# Designing against an exposed phenylalanine on a glutamine-rich strand

A phenylalanine flanked by two glutamines is the most distinctive feature of this site. It sits on a strand of a DUF3168 domain-containing protein from Microbacteriaceae, and a polar, proline-containing loop follows it. The binder is a 63-residue minibinder. Both the structures and the rankings below come from computation; no experiment stands behind them.

Target sequence: MSDRITAAHELVADITNALEAAGLEDARATLNALEVPSGARHGVVVVSPPTLDFSSSWGDPTASWELHIIAGPPDNYLAAWERIDTIIDALVAGHINLKSAEPGQFQPTQGPALPAYTLTTHPLD

Starting binder sequence: SNVEDYIIGGAFLFRFRAGNQRIVVVVDPDDYDEDAEERIRRLLGEENFERFLERYRRFRRRR

Predicted starting complex, target first:
Amino acid sequence: MSDRITAAHELVADITNALEAAGLEDARATLNALEVPSGARHGVVVVSPPTLDFSSSWGDPTASWELHIIAGPPDNYLAAWERIDTIIDALVAGHINLKSAEPGQFQPTQGPALPAYTLTTHPLD
Amino acid sequence: SNVEDYIIGGAFLFRFRAGNQRIVVVVDPDDYDEDAEERIRRLLGEENFERFLERYRRFRRRR
Repeated sequence: MSDRITAAHELVADITNALEAAGLEDARATLNALEVPSGARHGVVVVSPPTLDFSSSWGDPTASWELHIIAGPPDNYLAAWERIDTIIDALVAGHINLKSAEPGQFQPTQGPALPAYTLTTHPLD
Repeated sequence: SNVEDYIIGGAFLFRFRAGNQRIVVVVDPDDYDEDAEERIRRLLGEENFERFLERYRRFRRRR
């Protein structure tokens, strides 16, 4: 397993631990965007492959991860946003090295678009 | 570019930026139908939908 794939699994584990520590037992983290359930009422954190930056390192790139926090219900934006915000707070409390967060939407193949936030992490050397 | 496309777990993931929003579209090609396409069109608007179709067809050919 490559070092970056290993790091992705470790990040998923770190996020899972942060969610559990915050008492968010029904929220989950995954590398697989197809695992976002219909409606996503309790929230899902999807970890995307990292952006690699080679400019600051001779052959050892730094990685910046994108996280997609997705929650329903699709027809009550405020409730979904409150859930997403709670998850963001859990990640901060769990010391996930967050850099930025942007509002957005997540469109699964089947079902309605869901409220979402896209977060980035600080680059790691 | 503000749009990045890649394959995750057998599904295609497409990213678009519309104003201050990041829009993420996930397509499982085995579950993609006319209703799914119409929902994507309505979400993205015509310009981004044409870009989505171009990129989806390109990824579909590689599979």

The phenylalanine is the target's Phe106, between Gln105 and Gln107. In the starting model, binder strand 3 runs along this strand and pairs with it backbone to backbone, while Val26 packs on Phe106. Binder Arg22 and Arg17 reach the acidic residues Glu66 and Glu102. Binder helix 1 covers the loop from Thr109 to Ala113, and Tyr6 on strand 1 meets Ser48 and Pro49.

Each candidate below carries one or two substitutions and is compared with the template, meaning the best design so far.

## 1. Tyr6 and Leu13

Problem: Does strand 1 need its tyrosine hydroxyl? Tyr6 hydrogen-bonds to target Ser48 and packs on Pro49, while Leu13 on strand 2 only grazes Ala33. The candidate combines p.Tyr6Phe with p.Leu13Arg.

Solution: It ranks level with the template, which stays unchanged. Phe6 packs on Leu31 and Pro49, and Arg13 now makes a hydrogen bond to Ser48. One polar contact may simply stand in for the other.

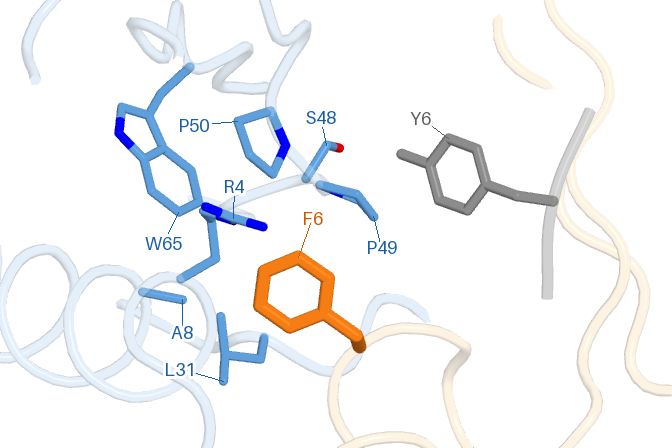
p.Tyr6Phe near target residues Leu31, Ser48 and Pro49, with the old binder laid onto the new pose (old side chain gray, new one orange, target blue). Only one of the repeated predictions is pictured each time, with dashes for its possible hydrogen bonds; the discussion ignores those that don't recur across predictions.

## 2. Tyr6 and Val26

Problem: How much side chain does Phe106 need above it? Val26 on strand 3 packs on Phe106 and Ala33, and its backbone bonds with Gln107 and Thr109. The candidate pairs p.Val26Ala with p.Tyr6Phe, which again removes the hydroxyl facing Ser48.

Solution: No real change in rank, so neither substitution is kept. Ala26 gives up Ala33 but still packs on Phe106, with its backbone bonds intact. Phe6 now makes only slight contact with Pro49. A small nonpolar side chain seems to be enough over the phenylalanine.

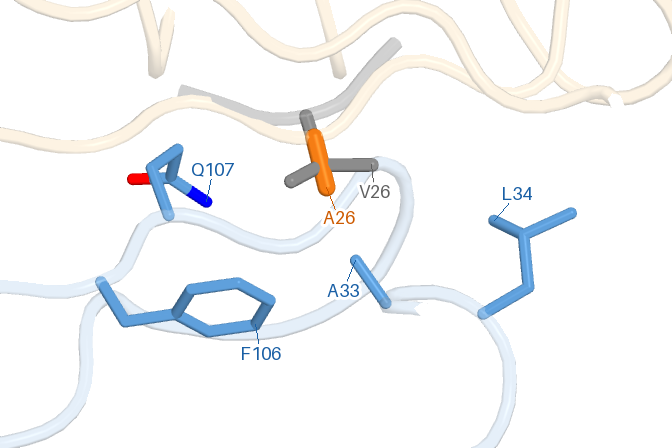
p.Val26Ala near target residues Ala33, Leu34, Phe106 and Gln107.

## 3. Ile23 and Asp28

Problem: Can the end of strand 3 and the loop after it change character? Ile23 lightly touches Gln105. Asp28 packs on Leu34 and Thr109, and its backbone bonds to Thr109. The candidate carries p.Ile23His and p.Asp28Ile.

Solution: This one ranks far lower, and the template stands. The predicted pose is too uncertain for any new contact to be trusted, so the contacts cannot explain the drop or divide it between the two substitutions.

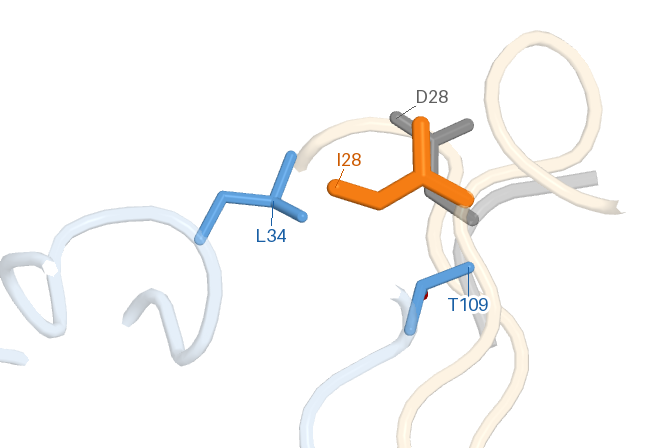
p.Asp28Ile near target residues Leu34 and Thr109.

## 4. Arg15

Problem: Is every salt bridge worth keeping? Arg15 on strand 2 pairs with target Glu66. The single substitution p.Arg15Leu removes that charge.

Solution: The ranking hardly moves, and the template keeps its arginine. Leu15 just brushes Glu66 and His68, and binder Gln21 loses its hydrogen bond to Gln105. The bridge looks dispensable, perhaps because Arg22 also offers Glu66 a positive charge.

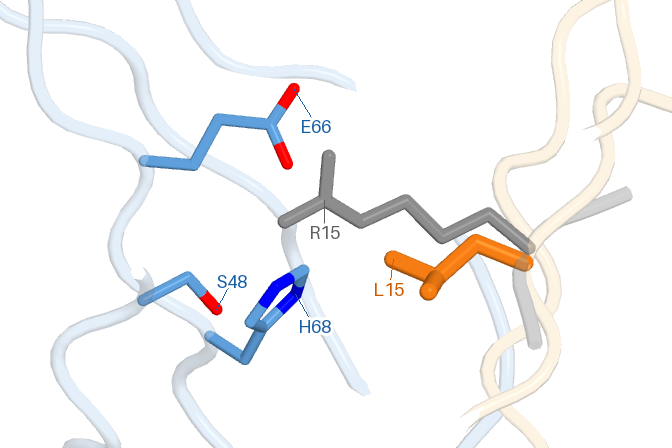
p.Arg15Leu near target residues Ser48, Glu66 and His68.

## 5. Asp28

Problem: If an acid sits in this loop, does its length matter? Asp28 packs on Leu34 and Thr109, with a backbone bond to Thr109. The substitution p.Asp28Glu keeps the charge and lengthens the side chain.

Solution: The candidate ranks lower and is set aside. Glu28 keeps the backbone bond but no longer packs on either residue. Nearby, Asp33 and Arg39 lose their hydrogen bonds to Gln110. The extra length probably fits this spot less well.

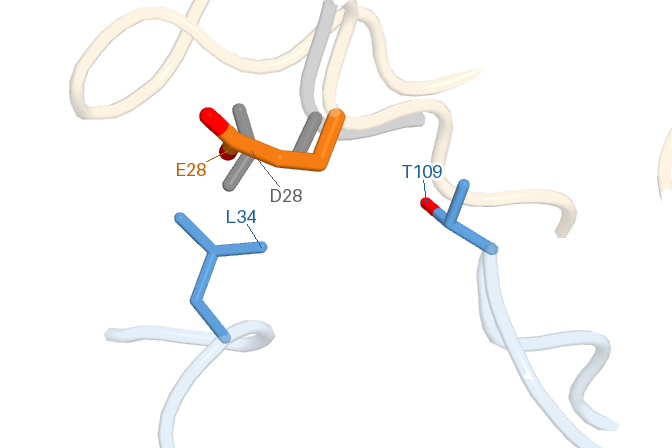
p.Asp28Glu near target residues Leu34 and Thr109.

## 6. Ala11 and Ala36

Problem: Do two small alanines leave room for something larger? Ala11 on strand 2 packs on target Leu34, and Ala36 on helix 1 lightly touches Thr109 and Gln110. The candidate has p.Ala11Glu and p.Ala36Leu.

Solution: Far lower in rank, so both alanines remain. Glu11 still packs on Leu34, and Leu36 gains packing on Gln107 and Thr109. Yet Asp31, Asp33 and Arg39 all lose their hydrogen bonds to Gln110. A bulky, nonpolar Leu36 may suit this polar loop poorly, though Glu11 could share the blame.

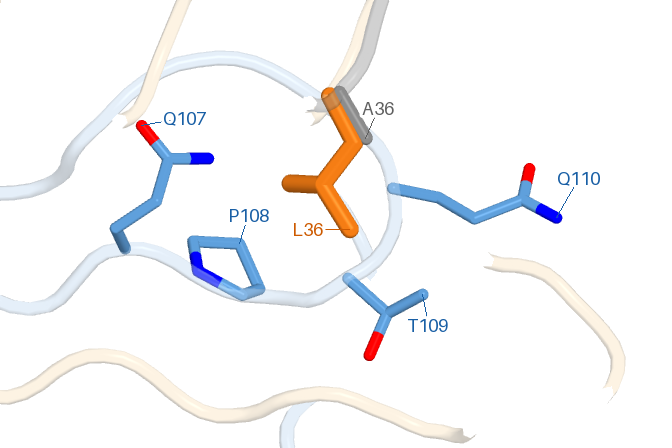
p.Ala36Leu near target residues Gln107, Pro108, Thr109 and Gln110.

## 7. Ala36 and Arg39

Problem: Would a greasier helix 1 grip the loop better? Ala36 has only light contact with Thr109 and Gln110. The side chain of Arg39 hydrogen-bonds to Gln110 and to the backbone of Thr109 and Gly111. The candidate joins p.Ala36Leu to p.Arg39Trp.

Solution: It falls far below the template, which is retained. Leu36 packs on Thr109, and Trp39 on Gln107 and Thr109, but Arg39's hydrogen bonds are gone. Tyr6 and Val25 also lose packing elsewhere. Two large side chains may be too much here; which one costs more is unresolved.

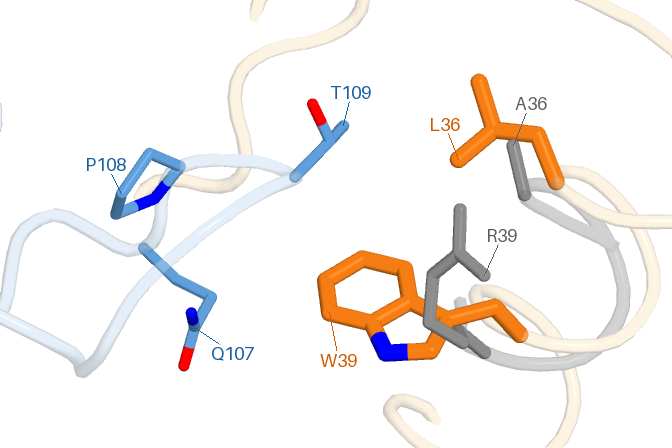
p.Ala36Leu and p.Arg39Trp near target residues Gln107, Pro108 and Thr109, with the old binder laid onto the new pose.

## 8. Arg15 and Leu43

Problem: What happens when helix 1 is trimmed where it meets the glutamines? Leu43 packs on Gln107 and Ala113, and Arg15 pairs with Glu66. The candidate carries p.Leu43Val and p.Arg15Asn.

Solution: It ranks higher, and both substitutions enter the template. Val43 packs on Gln105 and Gln107 but leaves Ala113, while Asn15 only skims Glu66 and His68. The smaller valine may sit better against the two glutamines, but the pair was tried together, so the credit cannot be assigned.

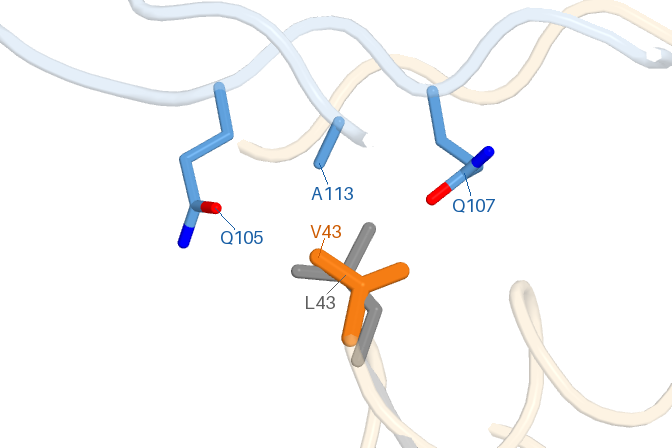
p.Leu43Val near target residues Gln105, Gln107 and Ala113.

## 9. Leu13

Problem: Can a residue at the edge of the contact area matter? Leu13 makes only slight contact with Ala33 and Ser48. The substitution p.Leu13Ile changes the side chain's shape but neither its size nor its polarity.

Solution: This candidate also ranks higher, and Ile13 joins the template. The contacts don't show why: Ile13 still only grazes Ala33, and packing by Ile8 on Pro49 and by Asp31 on Thr109 disappears.

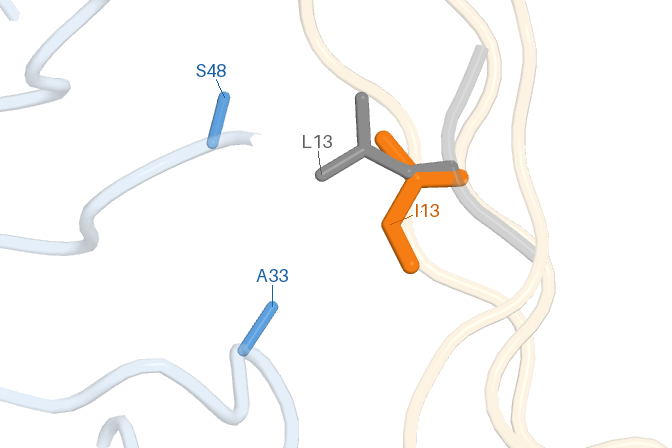
p.Leu13Ile near target residues Ala33 and Ser48.

## 10. Asn20 and Val27

Problem: How tolerant are residues that scarcely meet the target? Asn20, in a loop, lies near Pro103, and Val27 on strand 3 lies near Thr109. The candidate has p.Asn20Ser and p.Val27Asn.

Solution: Its rank is far lower, and the template holds. Both new residues keep the same faint contacts, but Tyr6 loses its hydrogen bond to Ser48 and Arg22 its packing on Glu102. Putting a polar side chain in place of nonpolar Val27 is a possible cause, though not an isolated one.

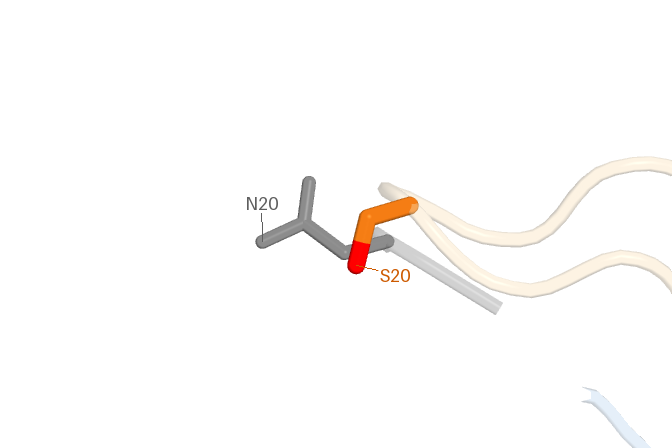
p.Asn20Ser in its loop, where no target residue is close enough to be drawn.

## 11. Val27 and Val43

Problem: Can one valine shrink while another grows? Val27 lightly touches Thr109, and Val43 packs on Gln105 and Gln107. The candidate combines p.Val27Ala with p.Val43Ile.

Solution: The two designs rank about equally, so the valines stay. Ala27 keeps its light touch, and Ile43 packs on the same two glutamines. Val26 loses Ala33, and binder Glu4 comes close to Glu66, which has the same charge. Similar size and polarity at position 43 may explain the steady rank.

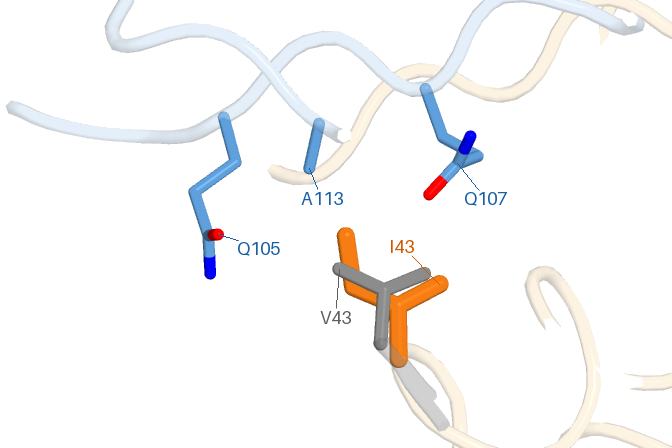
p.Val43Ile near target residues Gln105, Gln107 and Ala113.

## 12. Arg17 and Asp33

Problem: What does reversing a charge do beside Glu102? Arg17 on strand 2 forms a salt bridge with that residue, and Asp33 lightly touches Gln110. The candidate carries p.Arg17Asp and p.Asp33Phe.

Solution: It ranks far lower, leaving the template as it was. Asp17 now sets a negative charge near Glu102, and Phe33 finds no steady partner on the target. The backbone bonds from Val26 to Thr109 are lost too. Repulsion between like charges is a likely contributor, though Phe33 may also weigh in.

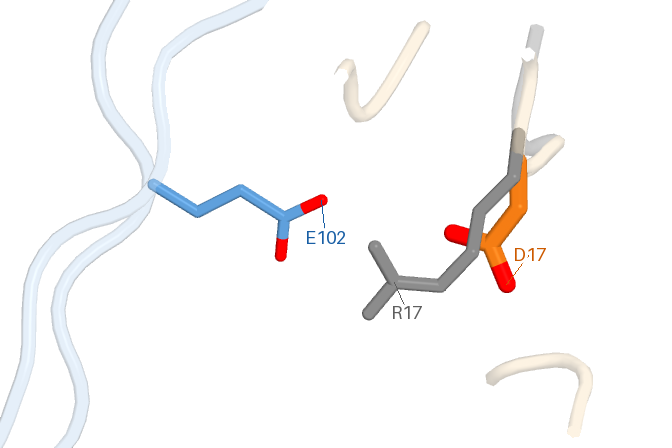
p.Arg17Asp near target residue Glu102.

## 13. Tyr6 and Gln21

Problem: Would a larger aromatic ring do more on strand 1? Tyr6 hydrogen-bonds to Ser48 and packs on Ser48 and Pro49. Gln21 packs on Gly104 and hydrogen-bonds to Gln105. The candidate has p.Tyr6Trp and p.Gln21Arg.

Solution: Despite many new contacts, it ranks far lower and is dropped. Trp6 packs on the target's Ile5, Ala8, Leu31, Pro49 and Trp65 but loses the bond to Ser48; Arg21 keeps Gly104 and loses the bond to Gln105. Phe6 lacked the Ser48 bond without a drop in rank, so tryptophan's size is a likelier suspect, with Arg21 not ruled out.

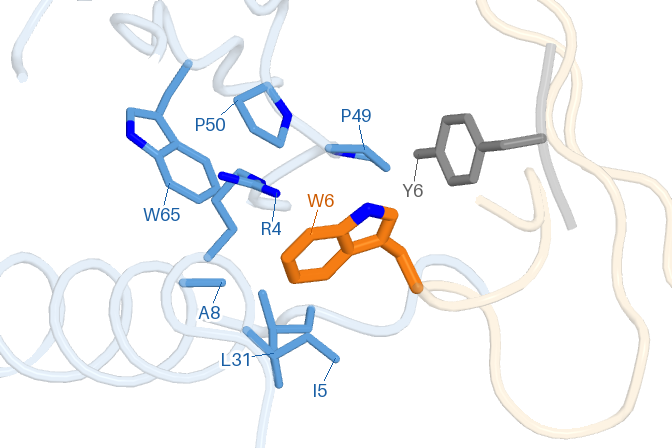
p.Tyr6Trp near target residues Ile5, Ala8, Leu31, Pro49 and Trp65, with the old binder laid onto the new pose.

## 14. Arg39 and Val43

Problem: Can helix 1 swap hydrogen bonds for nonpolar packing? Arg39 bonds to Gln110 and to the backbone of Thr109 and Gly111, while Val43 packs on Gln105 and Gln107. The candidate pairs p.Arg39Met with p.Val43Ile.

Solution: The outcome is a tie, and the template is not altered. Met39 packs on Gly111 and Pro112, and Ile43 adds Ala113 to its two glutamines. The new nonpolar packing may offset the hydrogen bonds that Arg39 gave.

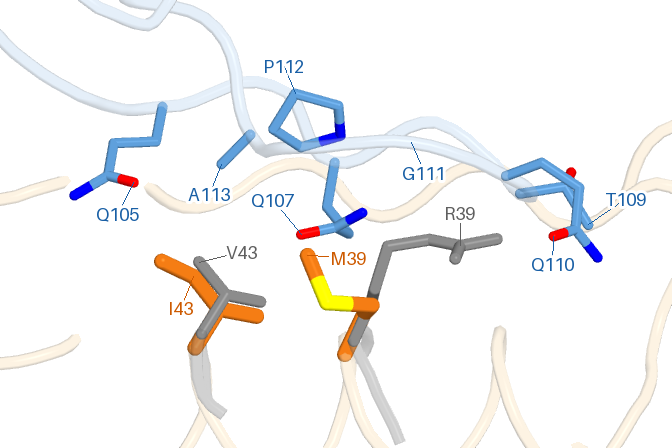
p.Arg39Met and p.Val43Ile near target residues Gln105, Gln107, Gly111, Pro112 and Ala113.

## 15. Val26 and Ala36

Problem: What if position 36 becomes polar but stays small? Ala36 packs on Thr109. Val26 packs on Ala33 and Phe106, and its backbone bonds with Gln107 and Thr109. The candidate carries p.Ala36Ser and p.Val26Ala.

Solution: The candidate ranks higher, and both changes are carried forward. Ser36 still packs on Thr109 and adds hydrogen bonds to its backbone and to Gln110. Arg39 gives up its own hydrogen bonds and packs on Gly111. Ala26 retains Phe106 and the backbone pairing. A small polar side chain plausibly suits this loop, but the pair hides each one's share.

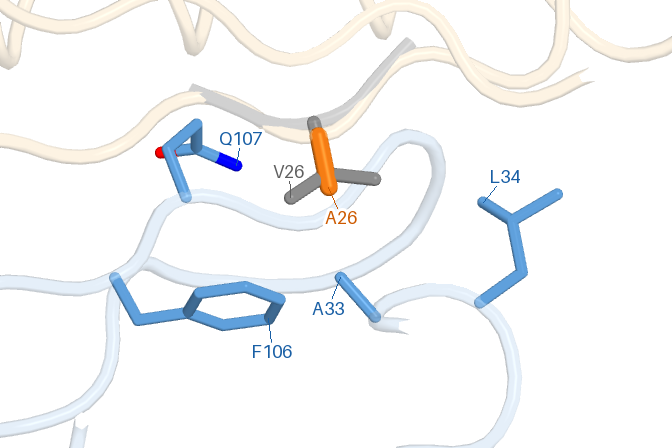
p.Val26Ala near target residues Ala33, Leu34, Phe106 and Gln107.

## 16. Ser36

Problem: Would a larger polar residue serve as well as serine? Ser36 packs on Thr109 and hydrogen-bonds to its backbone and to Gln110. The candidate has the single substitution p.Ser36His.

Solution: Histidine ranks lower, so serine stays. His36 packs on Thr109 but makes neither hydrogen bond, and the backbone bonds from Ala26 and Asp28 to Thr109 vanish as well. The larger ring may crowd the loop.

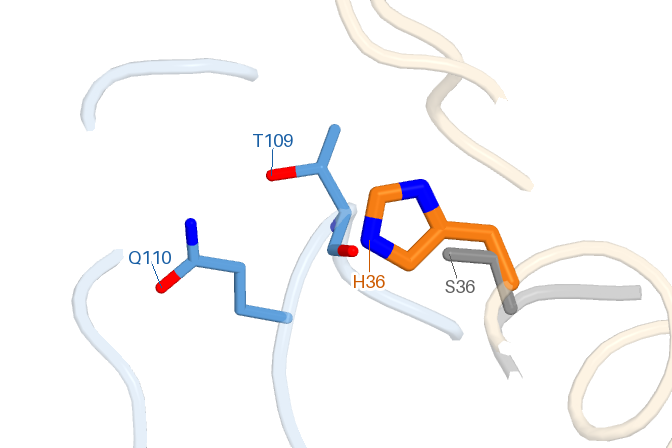
p.Ser36His near target residues Thr109 and Gln110.

## 17. Ile8 and Arg22

Problem: Can an aromatic ring replace the arginine between two acids? Arg22 forms salt bridges with Glu66 and Glu102 and packs on Glu102 and Thr118, while its backbone pairs with Pro103 and Gln105. Ile8 lightly touches Leu31 and Asn32. The candidate joins p.Arg22Phe to p.Ile8Val.

Solution: The pair ranks lower and goes no further. Phe22 packs on His68 and Thr118 and keeps the backbone pairing, but it has no charge to offer the two glutamates. That is the likelier cause, since Val8 touches the same residues as Ile8.

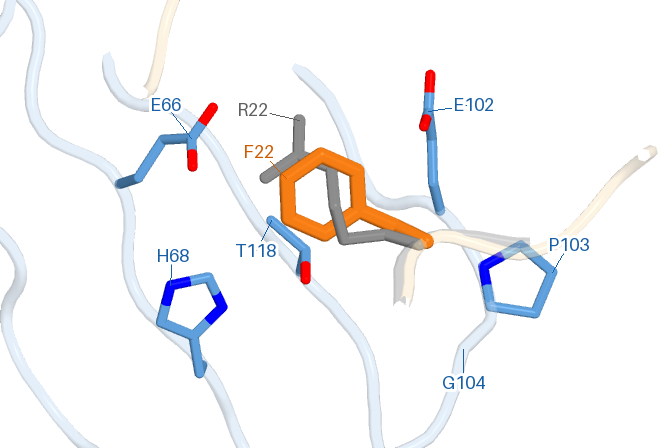
p.Arg22Phe near target residues Glu66, His68, Glu102 and Thr118.

## 18. Arg22 and Arg39

Problem: Is polarity without charge enough at position 22? Arg22 bridges Glu66 and Glu102, and Arg39 packs on Gly111. The candidate carries p.Arg22Gln and p.Arg39Lys.

Solution: It ranks far lower, and both arginines remain. Gln22 keeps its backbone pairing and packs on Thr118, but both salt bridges are gone. Lys39 packs on Gly111 just as arginine did. The missing charge at position 22 is the probable reason, although the two were not tested apart.

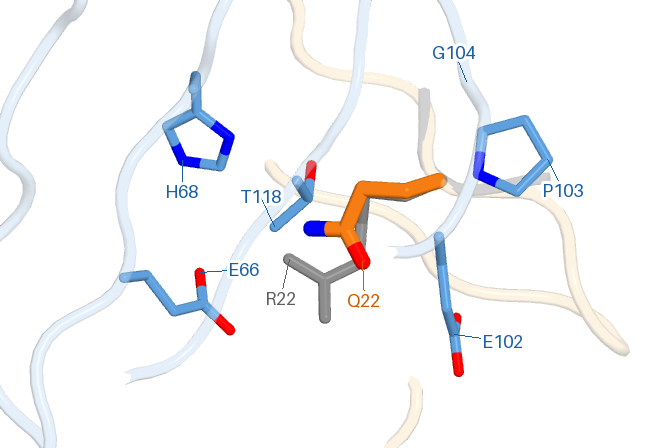
p.Arg22Gln near target residues Glu66, Glu102, Pro103 and Thr118.

## 19. Val43

Problem: How small can position 43 become? Val43 packs on Gln105 and Gln107, and p.Val43Ala, made alone, trims it further.

Solution: The rank drops far below the template, which keeps valine. Ala43 reaches only Gln107, and Gln21 loses its contacts with Gly104 and Gln105. Alanine is probably too small to fill the space beside the glutamines.

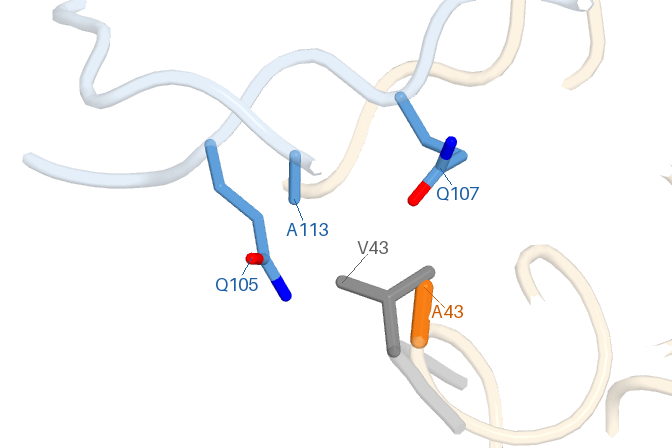
p.Val43Ala near target residues Gln105, Gln107 and Ala113.

## The resulting design

The overall best is the template formed at candidate 15. It carries p.Leu13Ile, p.Arg15Asn, p.Val26Ala, p.Ala36Ser and p.Leu43Val, ranks far higher than the start, and has a confidently predicted interface.

Final binder sequence: SNVEDYIIGGAFIFNFRAGNQRIVVAVDPDDYDEDSEERIRRVLGEENFERFLERYRRFRRRR

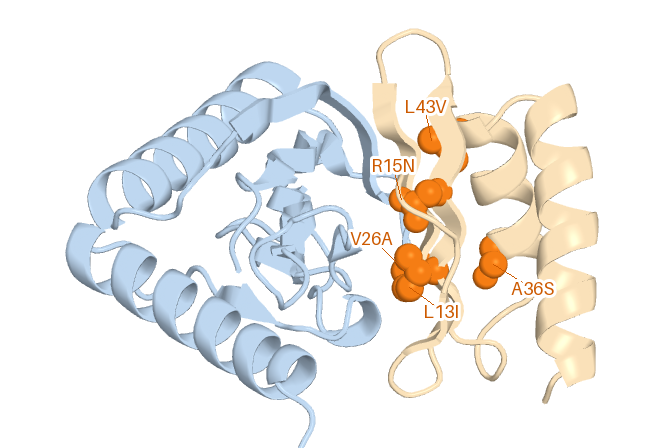
The whole final complex, with the target pale blue, the binder pale orange and the side chains that differ from the start shown as orange spheres.

## What this target wants from a binder

The predictions favor a strand that pairs with the target from Pro103 to Thr109, with a small nonpolar residue at position 26 over Phe106. They favor a positive charge at position 22, facing Glu66 and Glu102; both uncharged replacements ranked lower, each alongside a second substitution. Arginine at position 17 also suits Glu102, and an acid there is best avoided. Position 15 can do without its charge.

On helix 1, position 43 wants a mid-sized nonpolar side chain against Gln105 and Gln107: valine and isoleucine hold up, and alanine falls far short. Position 36, beside Thr109 and Gln110, favors something small, with serine the best seen; leucine and histidine did worse, though leucine never appeared alone. Position 39 accepts arginine or methionine, while tryptophan appeared only in a poor pair.

In the loop after strand 3, aspartate at position 28 is preferred to the longer glutamate. At position 6, tyrosine or phenylalanine serves, and tryptophan is a risk. Isoleucine at position 13 helps for reasons the contacts don't reveal. The broader caution is that added contacts alone did not predict a better rank: size and charge had to suit the place as well.